Researcher: The target is a calponin-homology (CH) domain-containing protein from Amniota: MEPESLYNLLQAPGKVDPPAAETLAQGEKRKYLPPTSRKDPRFEELQKALMEWINTELLPEHIVVRSLEEDMFDGLILHHLFQKLAGLKLNVEEIALTSASQRRKLTVVLEAANKSLQVQESQAKWSVESIFNKDLLATLHLLVALAKRFQPSLPLPANVQVEVITMESTKSGLKSEKSVEQLTECR

The starting design is a 65-residue minibinder: NNDDEDAAEDAREERFLRGMLEMSEREMAMYKRRGGREGEREYHAWRRVFIESYMRLVRVLPRME

Backbone model:
Amino acid sequence: MEPESLYNLLQAPGKVDPPAAETLAQGEKRKYLPPTSRKDPRFEELQKALMEWINTELLPEHIVVRSLEEDMFDGLILHHLFQKLAGLKLNVEEIALTSASQRRKLTVVLEAANKSLQVQESQAKWSVESIFNKDLLATLHLLVALAKRFQPSLPLPANVQVEVITMESTKSGLKSEKSVEQLTECR
Amino acid sequence: NNDDEDAAEDAREERFLRGMLEMSEREMAMYKRRGGREGEREYHAWRRVFIESYMRLVRVLPRME
């Protein structure tokens, strides 16, 4: 079984067909992380290092992150993590079972995080909507920023970058563009 | 069909997990009030149930309002 055969055919010119394409509204942009990027050893190392860090910090709460892509969207982990790192308490309920409450929690957490990181919302590489929609790269940007601010001694792999495909539904059809996204600094 | 069966299974899982969430929250509150070595031990045991139930629940709930 060749590991690249079918997926490479799907990556042929104009043939990026992730689930996001089926739900993409007119003018909406969606990022797609191709399998080669997902399998990049340095990308996997970064995710593992961040998950190990979070799981260590949140051990007293019995919170275990098993997937940065699937487990961060509702705000539970970011809520506890930021409170632990910053040594403060935020005025939000611990559990959030509706989309509205999850977005509200993310809003409170990200506003506090952006303040501590001295990042303007318009310049941040993350947002309430990107985190809620499980944008893994936005989530990683936020986590790297938090690690750099609150635990700069944390050994994260340097110069991690990945290829990203951005898709946009336009009046003339689906448009895609490849780019490289830098997740950690060169050092 | 498969969509109807999946929806019914999710609804059963949701009911179960909401029950577990409510029960574990009550038990946590009770043992936190009791305190002591036994209270602390039982609080943490129920907290693990609470967190697991919550994290499973958000995966089966619809993501739209």

Where do they meet?

Modeller: The binder's second helix lies across a site that includes the target's nonpolar I63, F73, L76, I95 and L97, along with H62 and the acidic E61, D71, D74 and E94. All structures and outcomes here are computed rather than measured. Each step edits the best binder so far, called the parent.

Researcher: Is the first step, F50W with R59K, expected to enhance or reduce affinity?

Modeller: It is expected to reduce it sharply. In the parent's second helix, F50 rests against target I95 and R59 forms a salt bridge with target D71. The variant has no reliable placement. Tryptophan is bulkier and lysine has less reach, but either edit could be responsible.

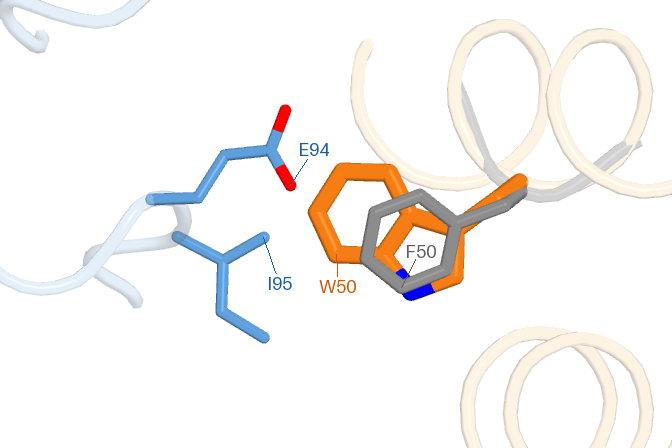
F50W near target E94 and I95, overlaid on the parent's pose, with the old side chain gray, the new one orange and target residues blue. Only one of the repeated predictions is pictured each time, with dashes for its possible hydrogen bonds; the text follows the consensus of the predictions, so the two can differ.

Researcher: Is binding worse or better with R63M?

Modeller: Far worse, in the prediction. R63, at the end of the second helix, touches target F73 and K134 and hydrogen-bonds to the backbone of target F132. Methionine removes a positive charge near K134 but cannot donate that bond, which may be why no dependable pose emerges.

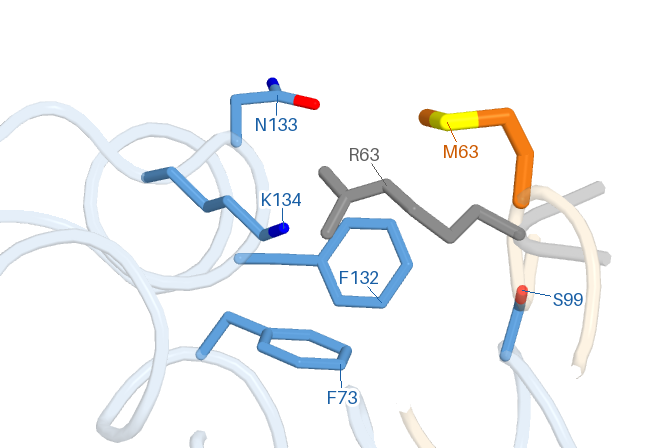
R63M overlaid on the parent's pose, near target F73, F132 and K134.

Researcher: Where does W46Y stand relative to the parent?

Modeller: Ahead in predicted binding, so it is carried forward. W46, in the second helix, has no consistent partner, whereas Y46 lies against target P3. Aromatic rings stack well on proline, and the smaller ring may fit more easily here. Binder R63 also gains contact with target F132.

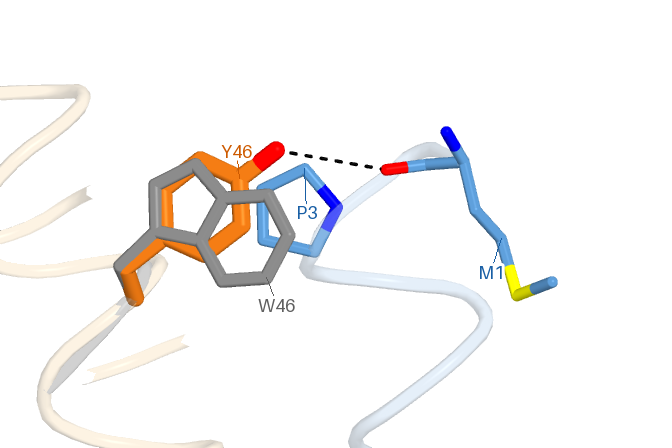
W46Y beside target M1 and P3, with the old binder overlaid on the new pose.

Researcher: Does Y54L improve binding?

Modeller: No, predicted binding declines steeply. Midway along the second helix, Y54 nestles among target L76, I95 and L97 and hydrogen-bonds to target D74 and the A96 backbone. Leucine is nonpolar but lacks the ring and hydroxyl, a likely reason the variant cannot be placed with confidence.

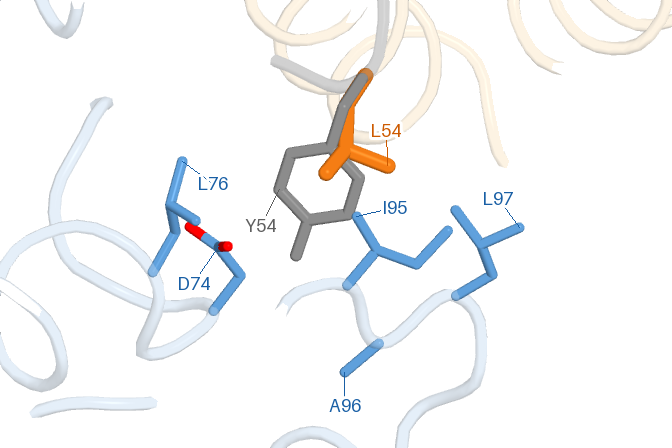
Y54L overlaid on the parent's pose, among target D74, L76, I95, A96 and L97.

Researcher: How does E65Y compare with the parent?

Modeller: It probably underperforms by a wide margin, with no trustworthy pose. E65, the binder's last residue, only grazes target S99 and R103. Losing an acid near arginine might matter, but such faint contacts do not explain so large a drop.

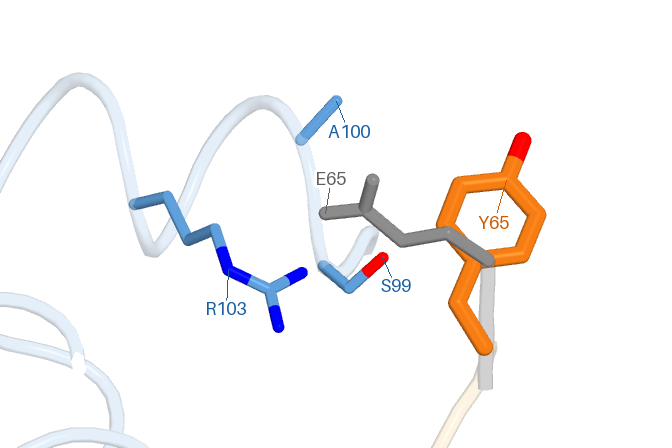
E65Y near target S99, A100 and R103.

Researcher: Does R59T make the association less stable?

Modeller: Yes, much less stable in the model, and the binding position becomes uncertain. Short, neutral threonine cannot replace the salt bridge to target D71. Since this edit comes alone, it suggests that R59 matters in its own right.

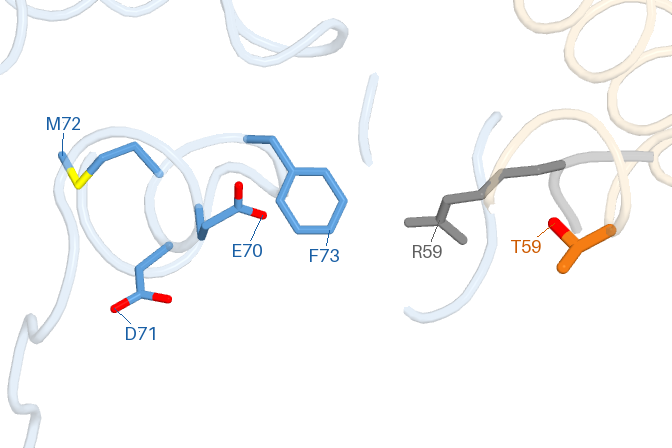
R59T near target E70, D71 and F73.

Researcher: Should V49L enhance or reduce affinity?

Modeller: It is expected to enhance it, and joins the parent. In the second helix, V49 touches P3, L6 and Y7 of the target's first helix, while L49 contacts L6 and L10. Leucine reaches further and suits a helix better than valine, and either could help. Binder R48 also picks up a salt bridge with target E4.

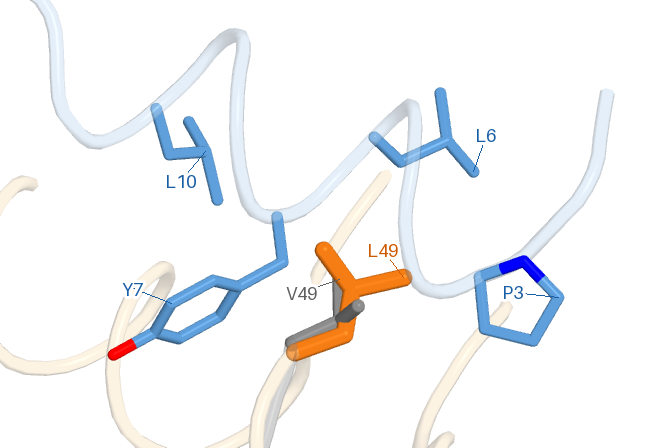
V49L beside target P3, L6, Y7 and L10.

Researcher: Is binding worse or better with Y54R and L61V together?

Modeller: It is predicted to be far worse, with no settled pose. Arginine brings charge into the largely nonpolar surroundings of Y54. Valine shortens L61, which leans on target L97 from late in the second helix. Either could hurt, and this step cannot separate them.

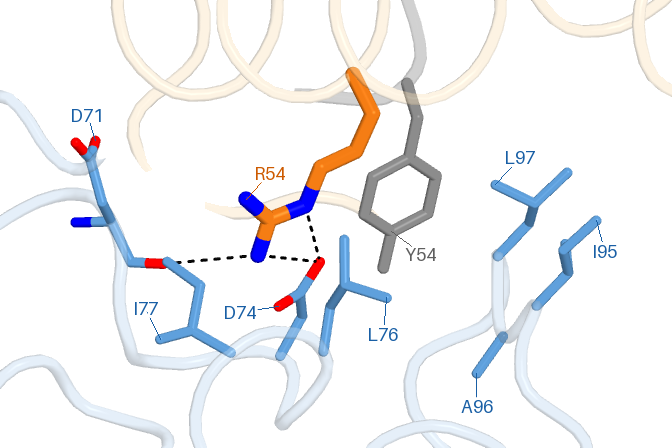
Y54R among target D74, L76, I95 and L97.

Researcher: Where does L21F with P62R stand?

Modeller: Ahead of the parent in the prediction, and both edits stay. In the first helix, L21 only brushes target L97, while F21 sits against target I95. Late in the second helix, P62 has no lasting contact, while R62 lies along target F73 and F132 and hydrogen-bonds to the F132 backbone. Both add plausible packing, so neither gets sole credit. Among other shifts, binder V58 gains target D74 and L97, and the bridge from R48 to target E4 disappears.

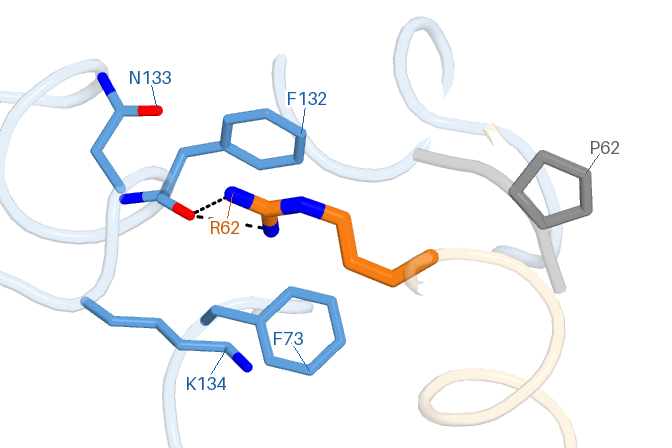
P62R beside target F73, F132 and K134.

Researcher: Does L57Y improve on this parent?

Modeller: No, modelled binding falls heavily, and no convincing pose remains. L57, in the second helix, meets target L97 in a leucine-to-leucine contact. A longer, rigid ring with a polar tip may not fit there.

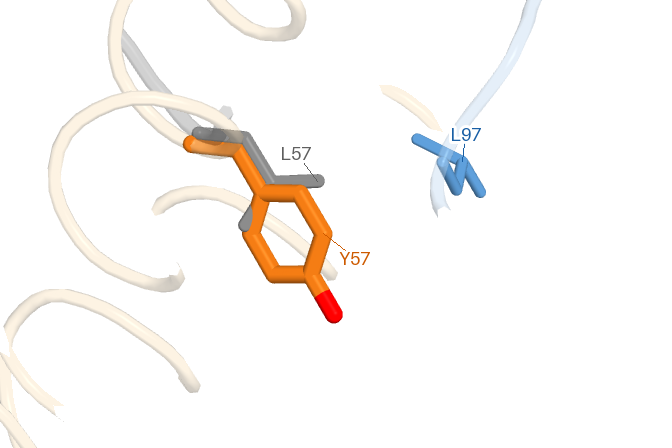
L57Y beside target L97.

Researcher: Evaluate I51Q against the parent.

Modeller: It probably underperforms, and by a lot. I51, in the second helix, is tucked against target I63 and L76. Glutamine keeps I63, touches target H62 and hydrogen-bonds to the target's E61 backbone, but loses L76. Meanwhile, binder R47 loses its own bond to that backbone, and Y54 loses target D74. The new hydrogen bond seems a poor trade for nonpolar packing.

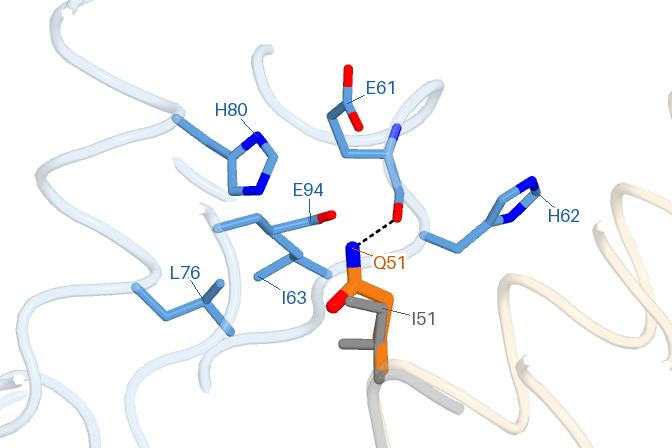
I51Q among target E61, H62, I63 and L76.

Researcher: Does M55R destabilize the association?

Modeller: No, the computed association becomes more stable, and the edit is kept. M55, in the second helix, touches target D71 and L76. Arginine still meets L76, turns the D71 contact into a salt bridge and hydrogen-bonds to the target's V64 backbone. Those gains appear to outweigh the nearby positive charge of target R66. Binder I51 loses L76 and Y54 loses target D74, so those losses alone probably do not explain the I51Q result.

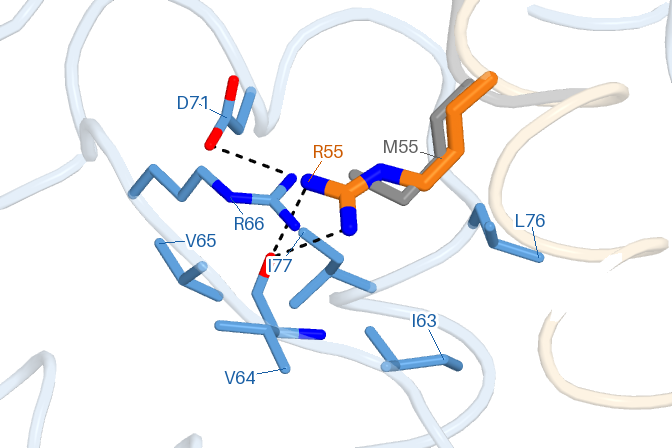
M55R among target V64, R66, D71 and L76.

Researcher: Is D10G expected to raise or lower affinity?

Modeller: Neither, so the parent stays. D10, in the first helix, forms a salt bridge with target K15, which glycine gives up. Binder R63 loses contact with K15 too. This bridge seems to contribute little, perhaps because water competes for it.

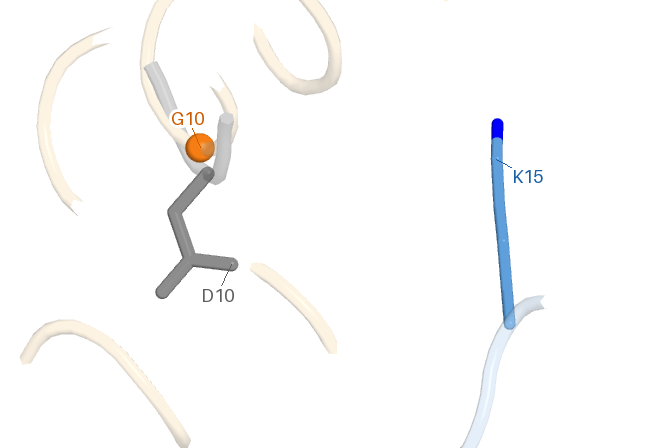
D10G near target K15.

Researcher: Worse or better with R48K?

Modeller: About the same in predicted binding, so it is not adopted. At this second-helix position, both residues lie against target Y7 and H62. Either long, basic side chain appears to serve.

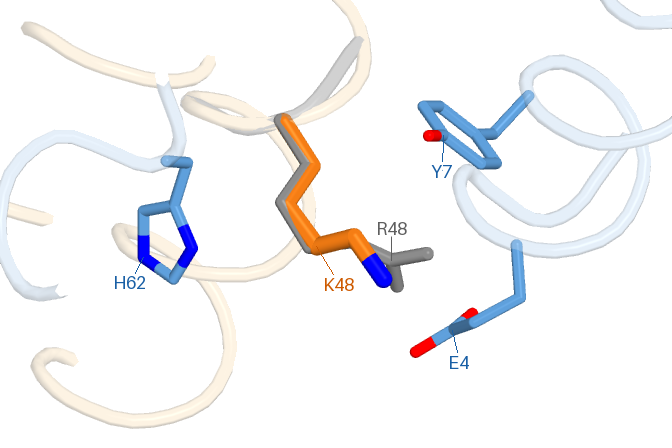
R48K near target E4, Y7 and H62.

Researcher: Where does R47H stand?

Modeller: Behind the parent in modelled binding. From the second helix, R47 forms salt bridges with target E61 and E94 and hydrogen-bonds to the E61 backbone. Histidine touches target E61 and H62 but makes none of those bonds, probably because it is shorter and mostly uncharged.

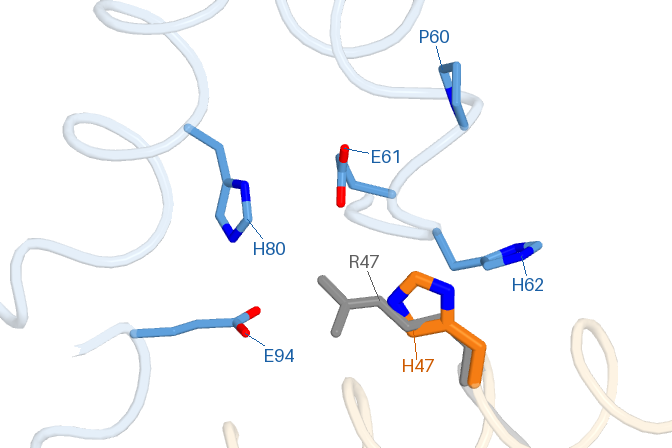
R47H near target E61, H62 and E94.

Researcher: Does E42M improve binding?

Modeller: No, predicted binding is on a par, and the parent is retained. E42, in the second helix, has no regular partner. Methionine reaches target P3, but that extra contact seems to add little.

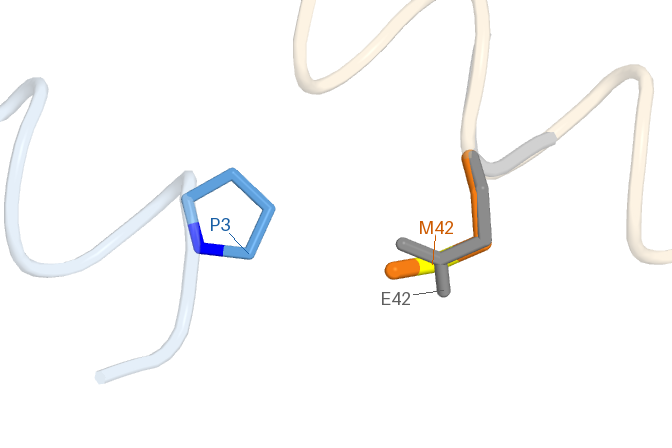
E42M near target P3.

Researcher: How does E52Q compare?

Modeller: It probably matches the parent and is left out. E52, in the second helix, rests on target Y7 and L10, hydrogen-bonds to target Q11 and pairs with target R66. Glutamine gives up the salt bridge and the Q11 bond, but keeps the packing and bonds to the L10 backbone, which may compensate.

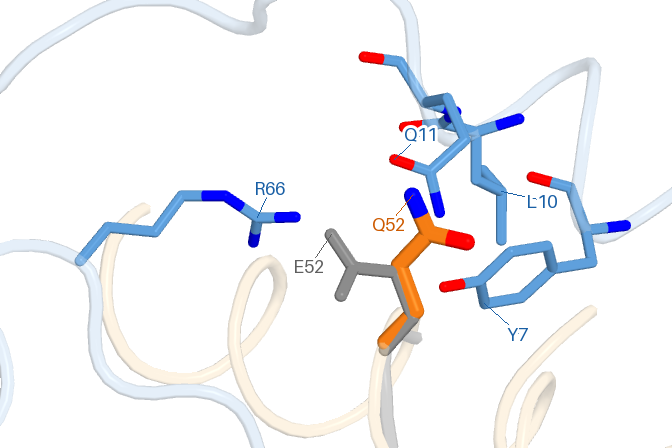
E52Q among target Y7, L10, Q11 and R66.

Researcher: Does H44Q make the association less stable?

Modeller: No, computed stability is about the same, so H44 remains. This second-helix histidine touches and hydrogen-bonds to target H62. Glutamine loses the packing but still bonds to H62, which appears sufficient, even as binder R47 loses its bond to the target's E61 backbone and I51 loses target I63.

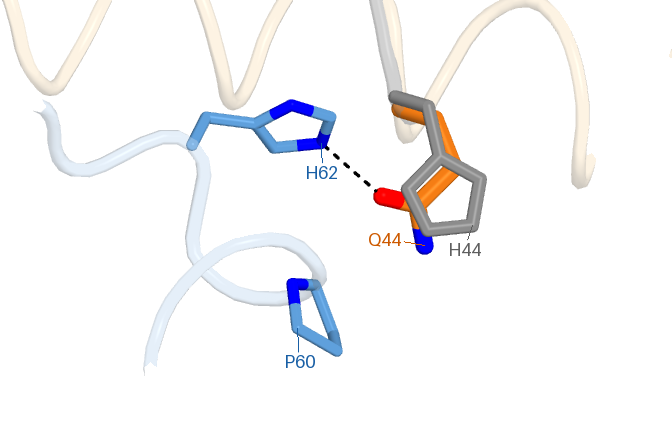
H44Q near target P60 and H62.

Researcher: Which design comes out best overall?

Modeller: The one carrying L21F, W46Y, V49L, M55R and P62R. It is predicted to bind far better than the start, with a confidently modelled interface: NNDDEDAAEDAREERFLRGMFEMSEREMAMYKRRGGREGEREYHAYRRLFIESYRRLVRVLRRME

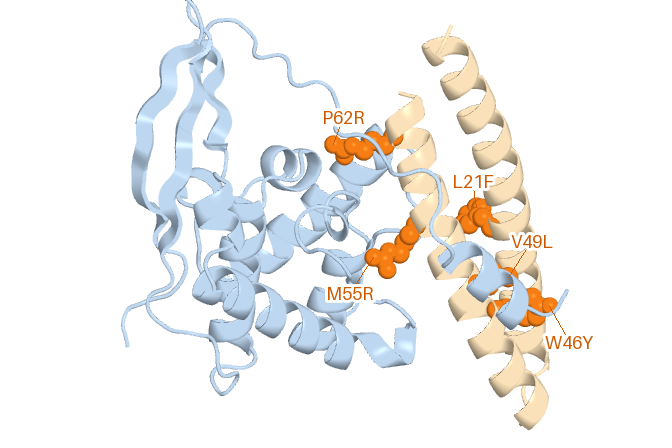
The final complex, with the target pale blue, the binder pale orange and side chains that differ from the start as orange spheres.

Researcher: What does this target want from a binder?

Modeller: The predictions favor a nonpolar center with arginines around it. On the binder, that means isoleucine at 51 against target I63, tyrosine at 54 among target L76, I95 and L97, and leucine at 57 against L97. F21, F50 and L61 add to that patch, though none is edited alone. Binder Y46 and L49 suit the target's first helix around P3 and L6.

Arginine is favored at binder position 47 for target E61 and E94, and at 55 and 59 for target D71. R62 fits beside target F73 and F132, though it arrives together with F21. R63 is worth keeping, although its evidence predates its shift toward target K15 and D17. Binder positions 10, 42, 44, 48 and 52 each tolerate the one substitution tried.

The predictions argue against a polar residue at 51, losing the ring at 54, extra bulk at 57, tyrosine at 65, and trading the arginines at 47, 59 or 63 for shorter, uncharged side chains.